# Shaping a minibinder against a deazaflavin-dependent oxidoreductase

The target was a bacterial deazaflavin-dependent oxidoreductase of the nitroreductase family, and the starting design was a 66-residue minibinder.

Target sequence: MTAKGAKSGEAITTPLVCGREGEDCIVVGSKGGAPTHPTWLGNIKANPEVEVEVPTDGGTEKFKARAHVVDDRAERDRLYAEMTKIWPPFADYQKRTDRLIPVVRLERHQ

Starting binder: MNYNFKLEQDGITYKVFLLDDVSSDDWLAGMAVDEKTGNMYPVLKKPNEEYRVFESDKDFTDALYQ

Backbone model:
Amino acid sequence: MTAKGAKSGEAITTPLVCGREGEDCIVVGSKGGAPTHPTWLGNIKANPEVEVEVPTDGGTEKFKARAHVVDDRAERDRLYAEMTKIWPPFADYQKRTDRLIPVVRLERHQ
Amino acid sequence: MNYNFKLEQDGITYKVFLLDDVSSDDWLAGMAVDEKTGNMYPVLKKPNEEYRVFESDKDFTDALYQ
Repeated sequence: MTAKGAKSGEAITTPLVCGREGEDCIVVGSKGGAPTHPTWLGNIKANPEVEVEVPTDGGTEKFKARAHVVDDRAERDRLYAEMTKIWPPFADYQKRTDRLIPVVRLERHQ
Repeated sequence: MNYNFKLEQDGITYKVFLLDDVSSDDWLAGMAVDEKTGNMYPVLKKPNEEYRVFESDKDFTDALYQ
């Protein structure tokens, strides 16, 4: 995921586990269960238009998306559980912190 | 997608992809892709230790919390 820095405006590329839901990507702000949120969360809240690069059979695909932090708790919990199917240690990361690890939907532009 | 570096372990060469959300301030983690088979495995770097590729998520989690 590539997003603009909130203060600098420069492009910042962050490699993340990417879940797929339809044409959208799902990412989490787990940072290994660290006690504070990752910097990219603040960046996407300030500048929600991002670029996503995902693996494909023949290389990679890039697309533009709008980032939405999932506010509904039931939806957040559902999506986080889907992410633990991709990277099972995510479940342990949530147990290690008091913060609710945010779930972010990267909604692909048509 | 470009890998960060290559790693050899037990005669196998892996392309290593470090990931921000699976890493913390105290360790680096990500995916190791067997260059010959394309199979993916978790990789961990704890302080003062070498990178280690694990055969399972359980072995990775066990090593992480030692």

The site on the target included the stretch from T14 to V17, a loop running from S30 to G32, and a largely helical segment from W87 to R96, rich in aromatic residues and prolines. The binder faced it with a loop spanning positions 19 to 27, two strands and a helix.

All structures were computer models, and every binding outcome was predicted from them rather than measured. Each variant carried mutations in the binder and was compared with the reference, the best design up to that point.

## 1. D57W and Y65K

Both mutations lay in the binder's helix, where D57 rested against target P88 and Y65 against target D92 and R96. Predicted affinity was essentially unchanged, and the starting design remained the reference.

W57 spread across target W87, P88 and P89, whereas K65 made no lasting contact. A gain at one position may have offset a loss at the other, but the pair could not show this.

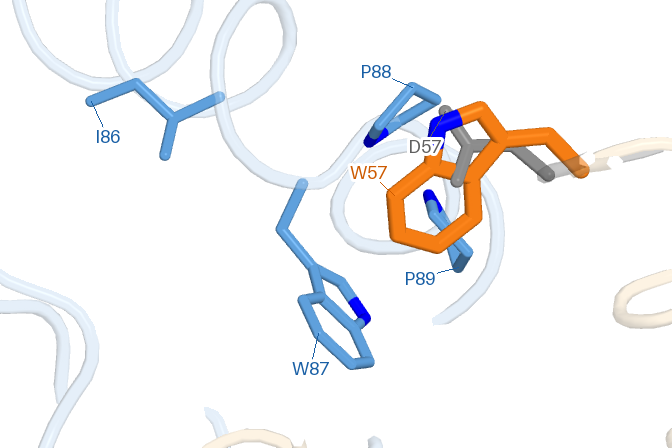
D57W beside target I86, W87, P88 and P89, with the old side chain gray, the new one orange and target residues blue. Here and below, any dashes link polar atoms that lie close in one sampled model; the text goes by what most predictions agree on, which may be fewer bonds.

## 2. D20E

Binder loop residue D20 touched target T14 and formed a backbone-to-backbone hydrogen bond with target P15. The variant ranked level with the reference and was not kept.

E20 preserved both interactions. Glutamate retains the charge and adds only a methylene group, which a backbone hydrogen bond can plausibly tolerate.

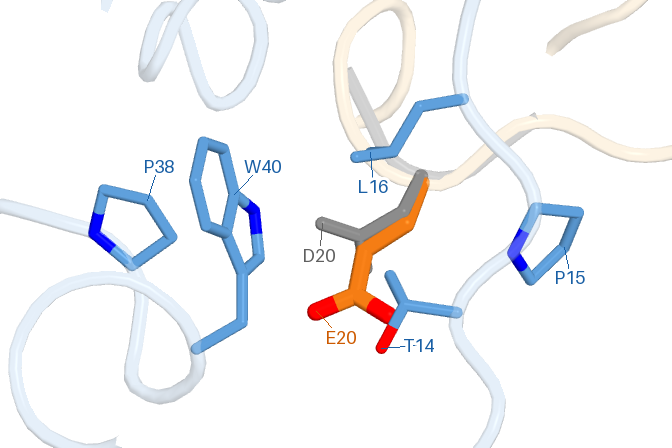
D20E with target T14, P15, L16, P38 and W40.

## 3. D57N

This mutation removed the charge from binder D57, which lay against target P88, while preserving its size. Predicted binding stayed about the same, as did the reference.

N57 reached target P89 as well as P88, and binder T61 also met P89. A small polar amide probably offered these nonpolar rings little more than aspartate had.

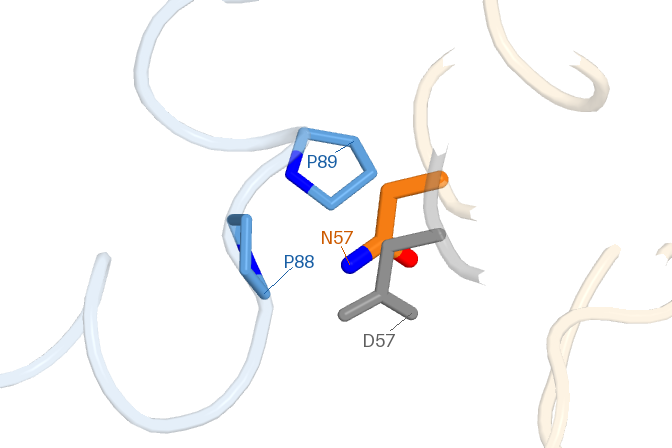
D57N next to target P88 and P89.

## 4. F60K

In the binder's helix, F60 lay against target W87 and P89. Replacing it with lysine was predicted to weaken binding, so F60 stayed.

The variant could not be placed reliably on the target, leaving its contacts unknown. Tryptophan and proline rings pair well with an aromatic face, and a flexible, charged chain was probably a poor substitute.

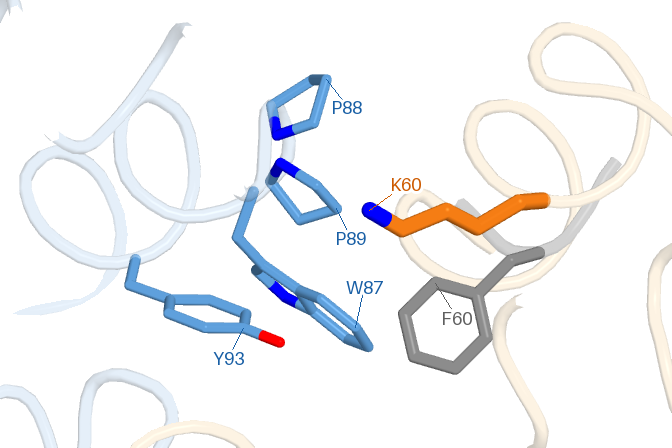
F60K among target W87, P88, P89 and Y93.

## 5. M1Q and L19T

Two hydrophobic binder residues became polar: M1, which touched target P55, and L19, which lay against target P15 and L16. The variant ranked lower and was discarded.

No dependable model of the complex emerged. Threonine may have been too short and polar to cover the proline and leucine, although M1Q could also have been responsible.

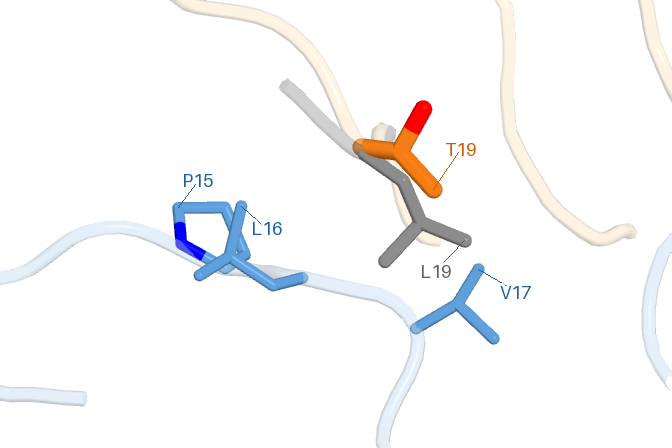
L19T, overlaid on the earlier design's pose, with target P15, L16 and V17.

## 6. D21E

Binder D21 nestled against target L16, V17 and F90 and hydrogen-bonded to the backbone of V17. Its own backbone bonded to target S30 and to the backbones of K31 and G32. With glutamate in its place, predicted affinity decreased, and the mutation was dropped.

The binding arrangement became uncertain. Because the charge was unchanged, length was the likely problem: an extra methylene could push the carboxylate past its backbone partner.

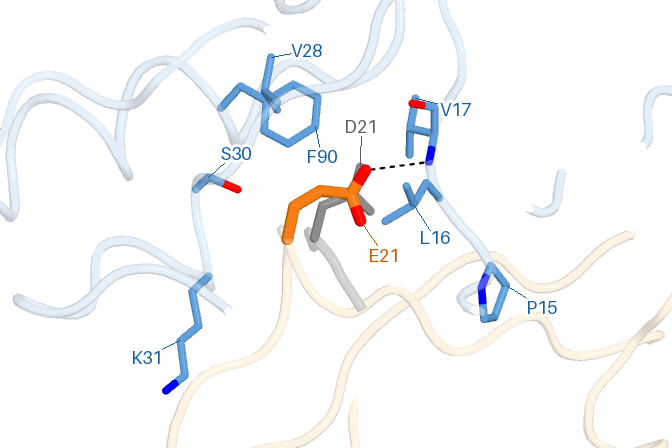
D21E surrounded by target P15, L16, V17, V28, S30, K31 and F90.

## 7. S24W

Binder loop residue S24 only grazed target K31 and G32. The tryptophan variant was inferior by the score and was set aside.

Its position on the target was unresolved. A bulky indole may have crowded the target's loop or disturbed the binder's own, so a lightly engaged position did not necessarily mean spare room.

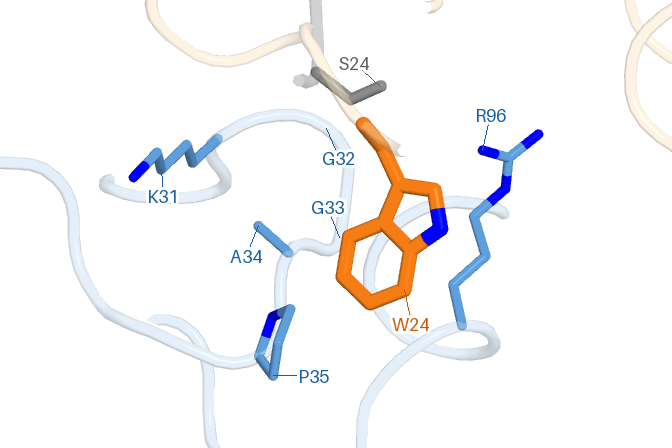
S24W near target K31, G32, G33, A34, P35 and R96.

## 8. D20E and D21E

Both binder aspartates were lengthened together: D20, beside target T14 and P15, and D21, set among target L16, V17 and F90. The pair was predicted to weaken binding, and the reference stood.

No trustworthy complex was obtained. Since D20E alone had been neutral and D21E alone unfavorable, position 21 was the probable cause.

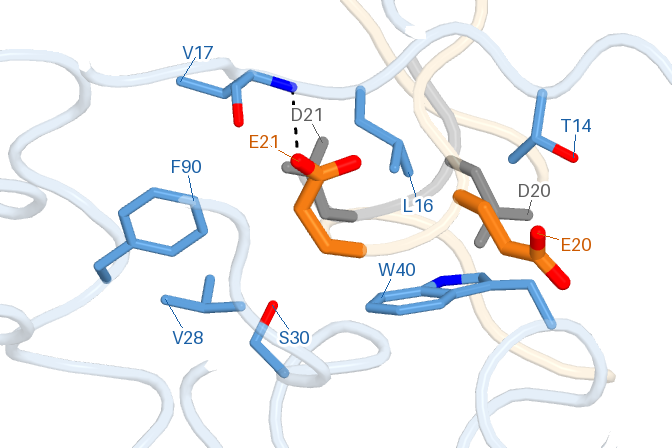
D20E and D21E with target T14, L16, V17, V28, S30, W40 and F90.

## 9. S23T and M31F

Binder S23 shared a backbone hydrogen bond with target G32, while M31, on a binder strand, touched target W87. This variant ranked below the reference and was not retained.

The modelled placement was too uncertain to assign contacts. Threonine's branch might have strained the loop, or phenylalanine might have fitted poorly, but this comparison could not separate the two.

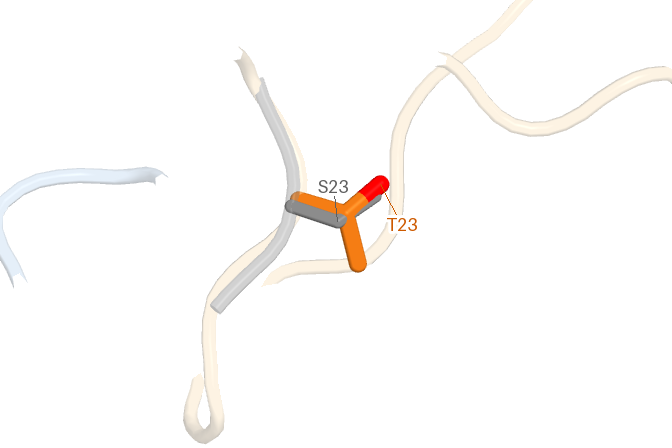
S23T, with no target residue near enough to be drawn.

## 10. V22A

The side chain of binder V22 met target W87, F90 and Y93, and its backbone hydrogen-bonded to Y93. Trimming it to alanine increased predicted affinity, and this variant became the reference.

A22 kept the W87 contact and the hydrogen bond but no longer lay against F90 or Y93. Nearby, binder D20 gained a hydrogen bond to target W40, while D21 lost its backbone bond to target K31. The smaller side chain may have let the loop settle more comfortably, even with less hydrophobic contact.

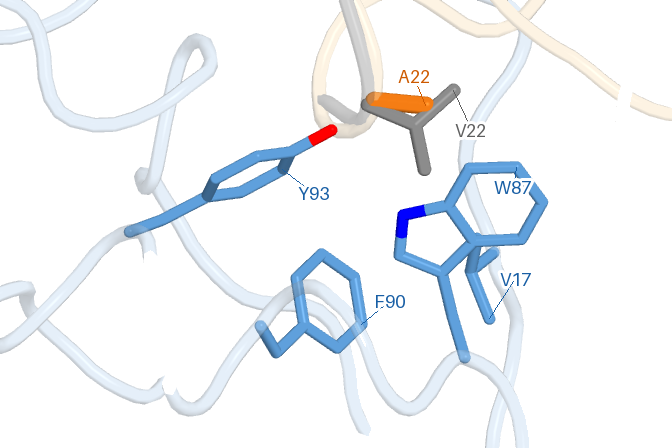
V22A facing target V17, W87, F90 and Y93.

## 11. D21I

In the new reference, binder D21 still touched target L16, V17 and F90 and hydrogen-bonded with V17, S30 and G32. Isoleucine was predicted to weaken binding greatly, so aspartate remained.

The variant had no well-defined bound position. Although the neighboring side chains were hydrophobic, isoleucine cannot hydrogen-bond through its side chain and probably left the target's backbone without a partner.

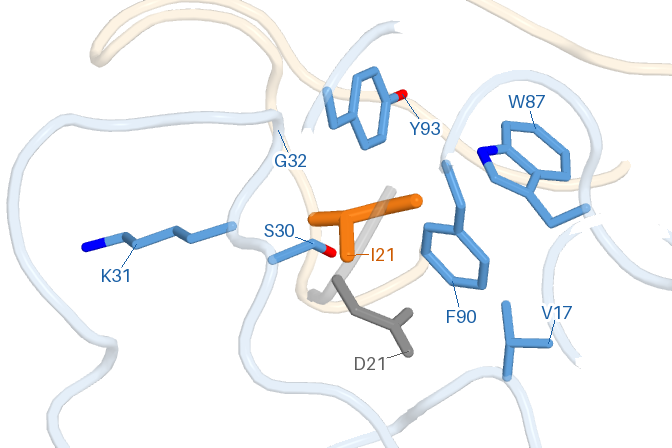
D21I, overlaid on the earlier design's pose, with target V17, S30, K31, G32, W87, F90 and Y93.

## 12. D21K

This mutation reversed the charge of binder D21, the partner of the target's V17 backbone. The variant ranked far lower and was rejected.

Again the complex could not be modelled with confidence. Lysine probably overran a space suited to a short side chain, and its charge may have been unwelcome near target K31.

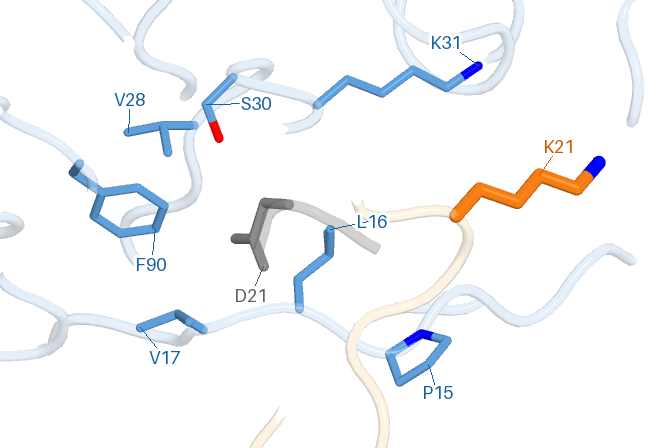
D21K, overlaid on the earlier design's pose, with target P15, L16, V17, V28, S30, K31 and F90.

## 13. D21N and S24G

Binder D21, lodged against target L16, V17 and F90, became an amide, and S24, at the fringe of target K31 and G32, lost its side chain. Predicted affinity increased sharply. The new reference carried both mutations along with V22A.

N21 kept those nonpolar contacts and the bonds to target V17 and S30. It added a hydrogen bond to the backbone of target V28 but lost the one with G32. G24 still only brushed the target. Elsewhere, binder L19 reached target V17 and binder D20 reached target L16, while binder Y65 lost a hydrogen bond to target R96.

Asparagine matches aspartate in size but can donate as well as accept hydrogen bonds, and it is less costly to bury. Glycine may have eased the loop's turn. Neither mutation was tested alone, so the credit belonged to the pair.

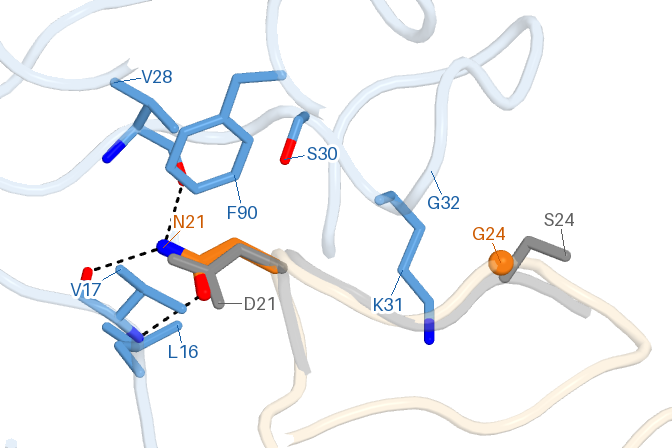
D21N and S24G with target L16, V17, V28, S30, K31, G32 and F90.

## 14. D57F

Binder D57 still touched target P88. Phenylalanine at this position was predicted to strengthen binding, and it was carried into the reference.

F57 covered target W87, P88 and P89, plausibly giving these rings a better nonpolar partner than aspartate or asparagine. Tryptophan had reached the same residues without a predicted gain, but it had been paired with Y65K in an earlier background. The contacts alone did not distinguish the two aromatics.

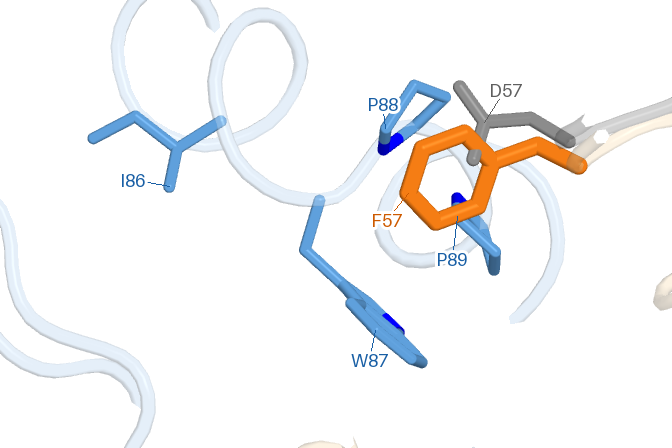
D57F against target I86, W87, P88 and P89.

## 15. N21W and A22L

Two binder loop residues were enlarged: N21, bonded to the backbones of target V17 and V28, and A22, in contact with target W87 and Y93. The variant was far inferior by the score, and the reference was unchanged.

No reliable bound structure resulted. Crowding was a reasonable explanation, given the earlier preference for compact residues at both positions, but the blame could not be divided.

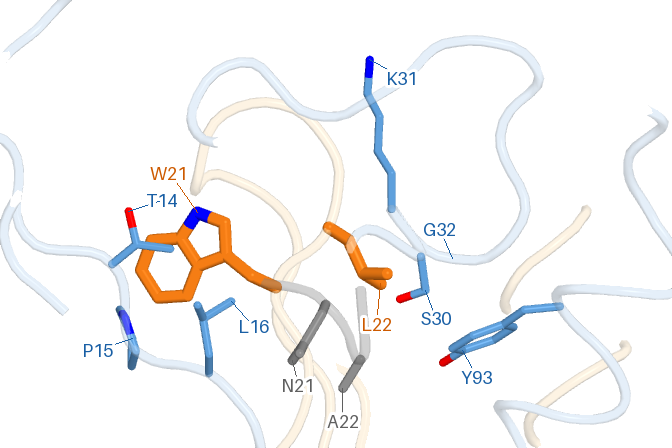
N21W and A22L with target T14, P15, L16, S30, K31, G32 and Y93.

## 16. M31F

Binder M31, lying against target W87, was now mutated on its own. The variant ranked about equally with the reference, so methionine was retained.

F31 also touched W87. Binder A29 gained a contact with that tryptophan, while binder D20 lost its contact with target L16. Either hydrophobic side chain apparently served. This cast suspicion on S23T in variant 9, although the backgrounds differed.

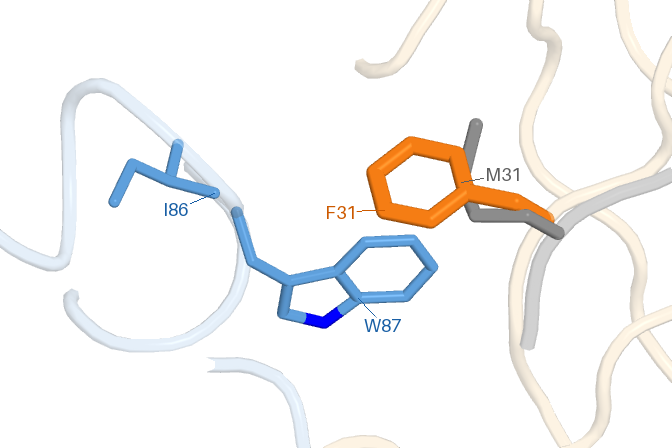
M31F beside target I86 and W87.

## The final design

The best design was variant 14, which combined D21N, V22A, S24G and D57F. It ranked far above the starting design, and its interface was predicted with confidence.

Final binder: MNYNFKLEQDGITYKVFLLDNASGDDWLAGMAVDEKTGNMYPVLKKPNEEYRVFESFKDFTDALYQ

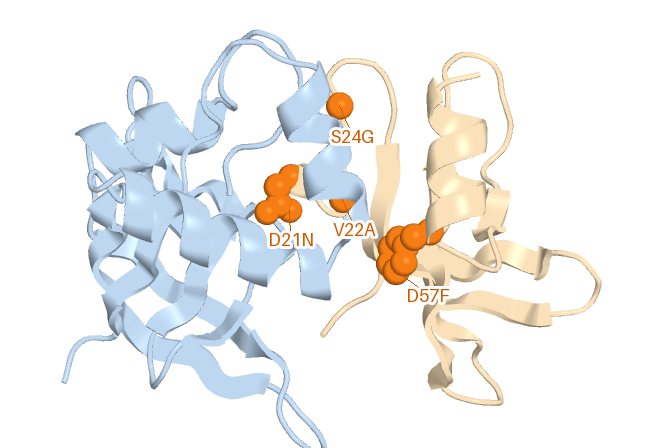
The whole final complex, with the target pale blue, the binder pale orange and the side chains that differ from the start as orange spheres.

## What the predictions favored for this target

The predictions favored a compact binder loop bonded to the target's backbone. Position 21 was central and suited a short polar side chain, with asparagine reaching target V17 and V28. The best loop paired it with glycine at 24 and alanine at 22. Binder L19 covered target P15 through V17, and S23 bonded to the backbone of target G32. Binder D20, for which glutamate had been tolerated, finished with a salt bridge to target K31 and a hydrogen bond to target W40.

The target's W87, P88 and P89 favored nonpolar cover, supplied by phenylalanines at binder positions 57 and 60, P42, and methionine or phenylalanine at 31. Binder Y65 lay against target D92 and R96, though its contribution was never isolated.

The changes to avoid, by these predictions, were longer or purely hydrophobic side chains at binder position 21, bulk at 24 and lysine at 60. Enlarging 22, making 1 and 19 polar, and placing threonine at 23 were also suspect, but were tested only in combinations.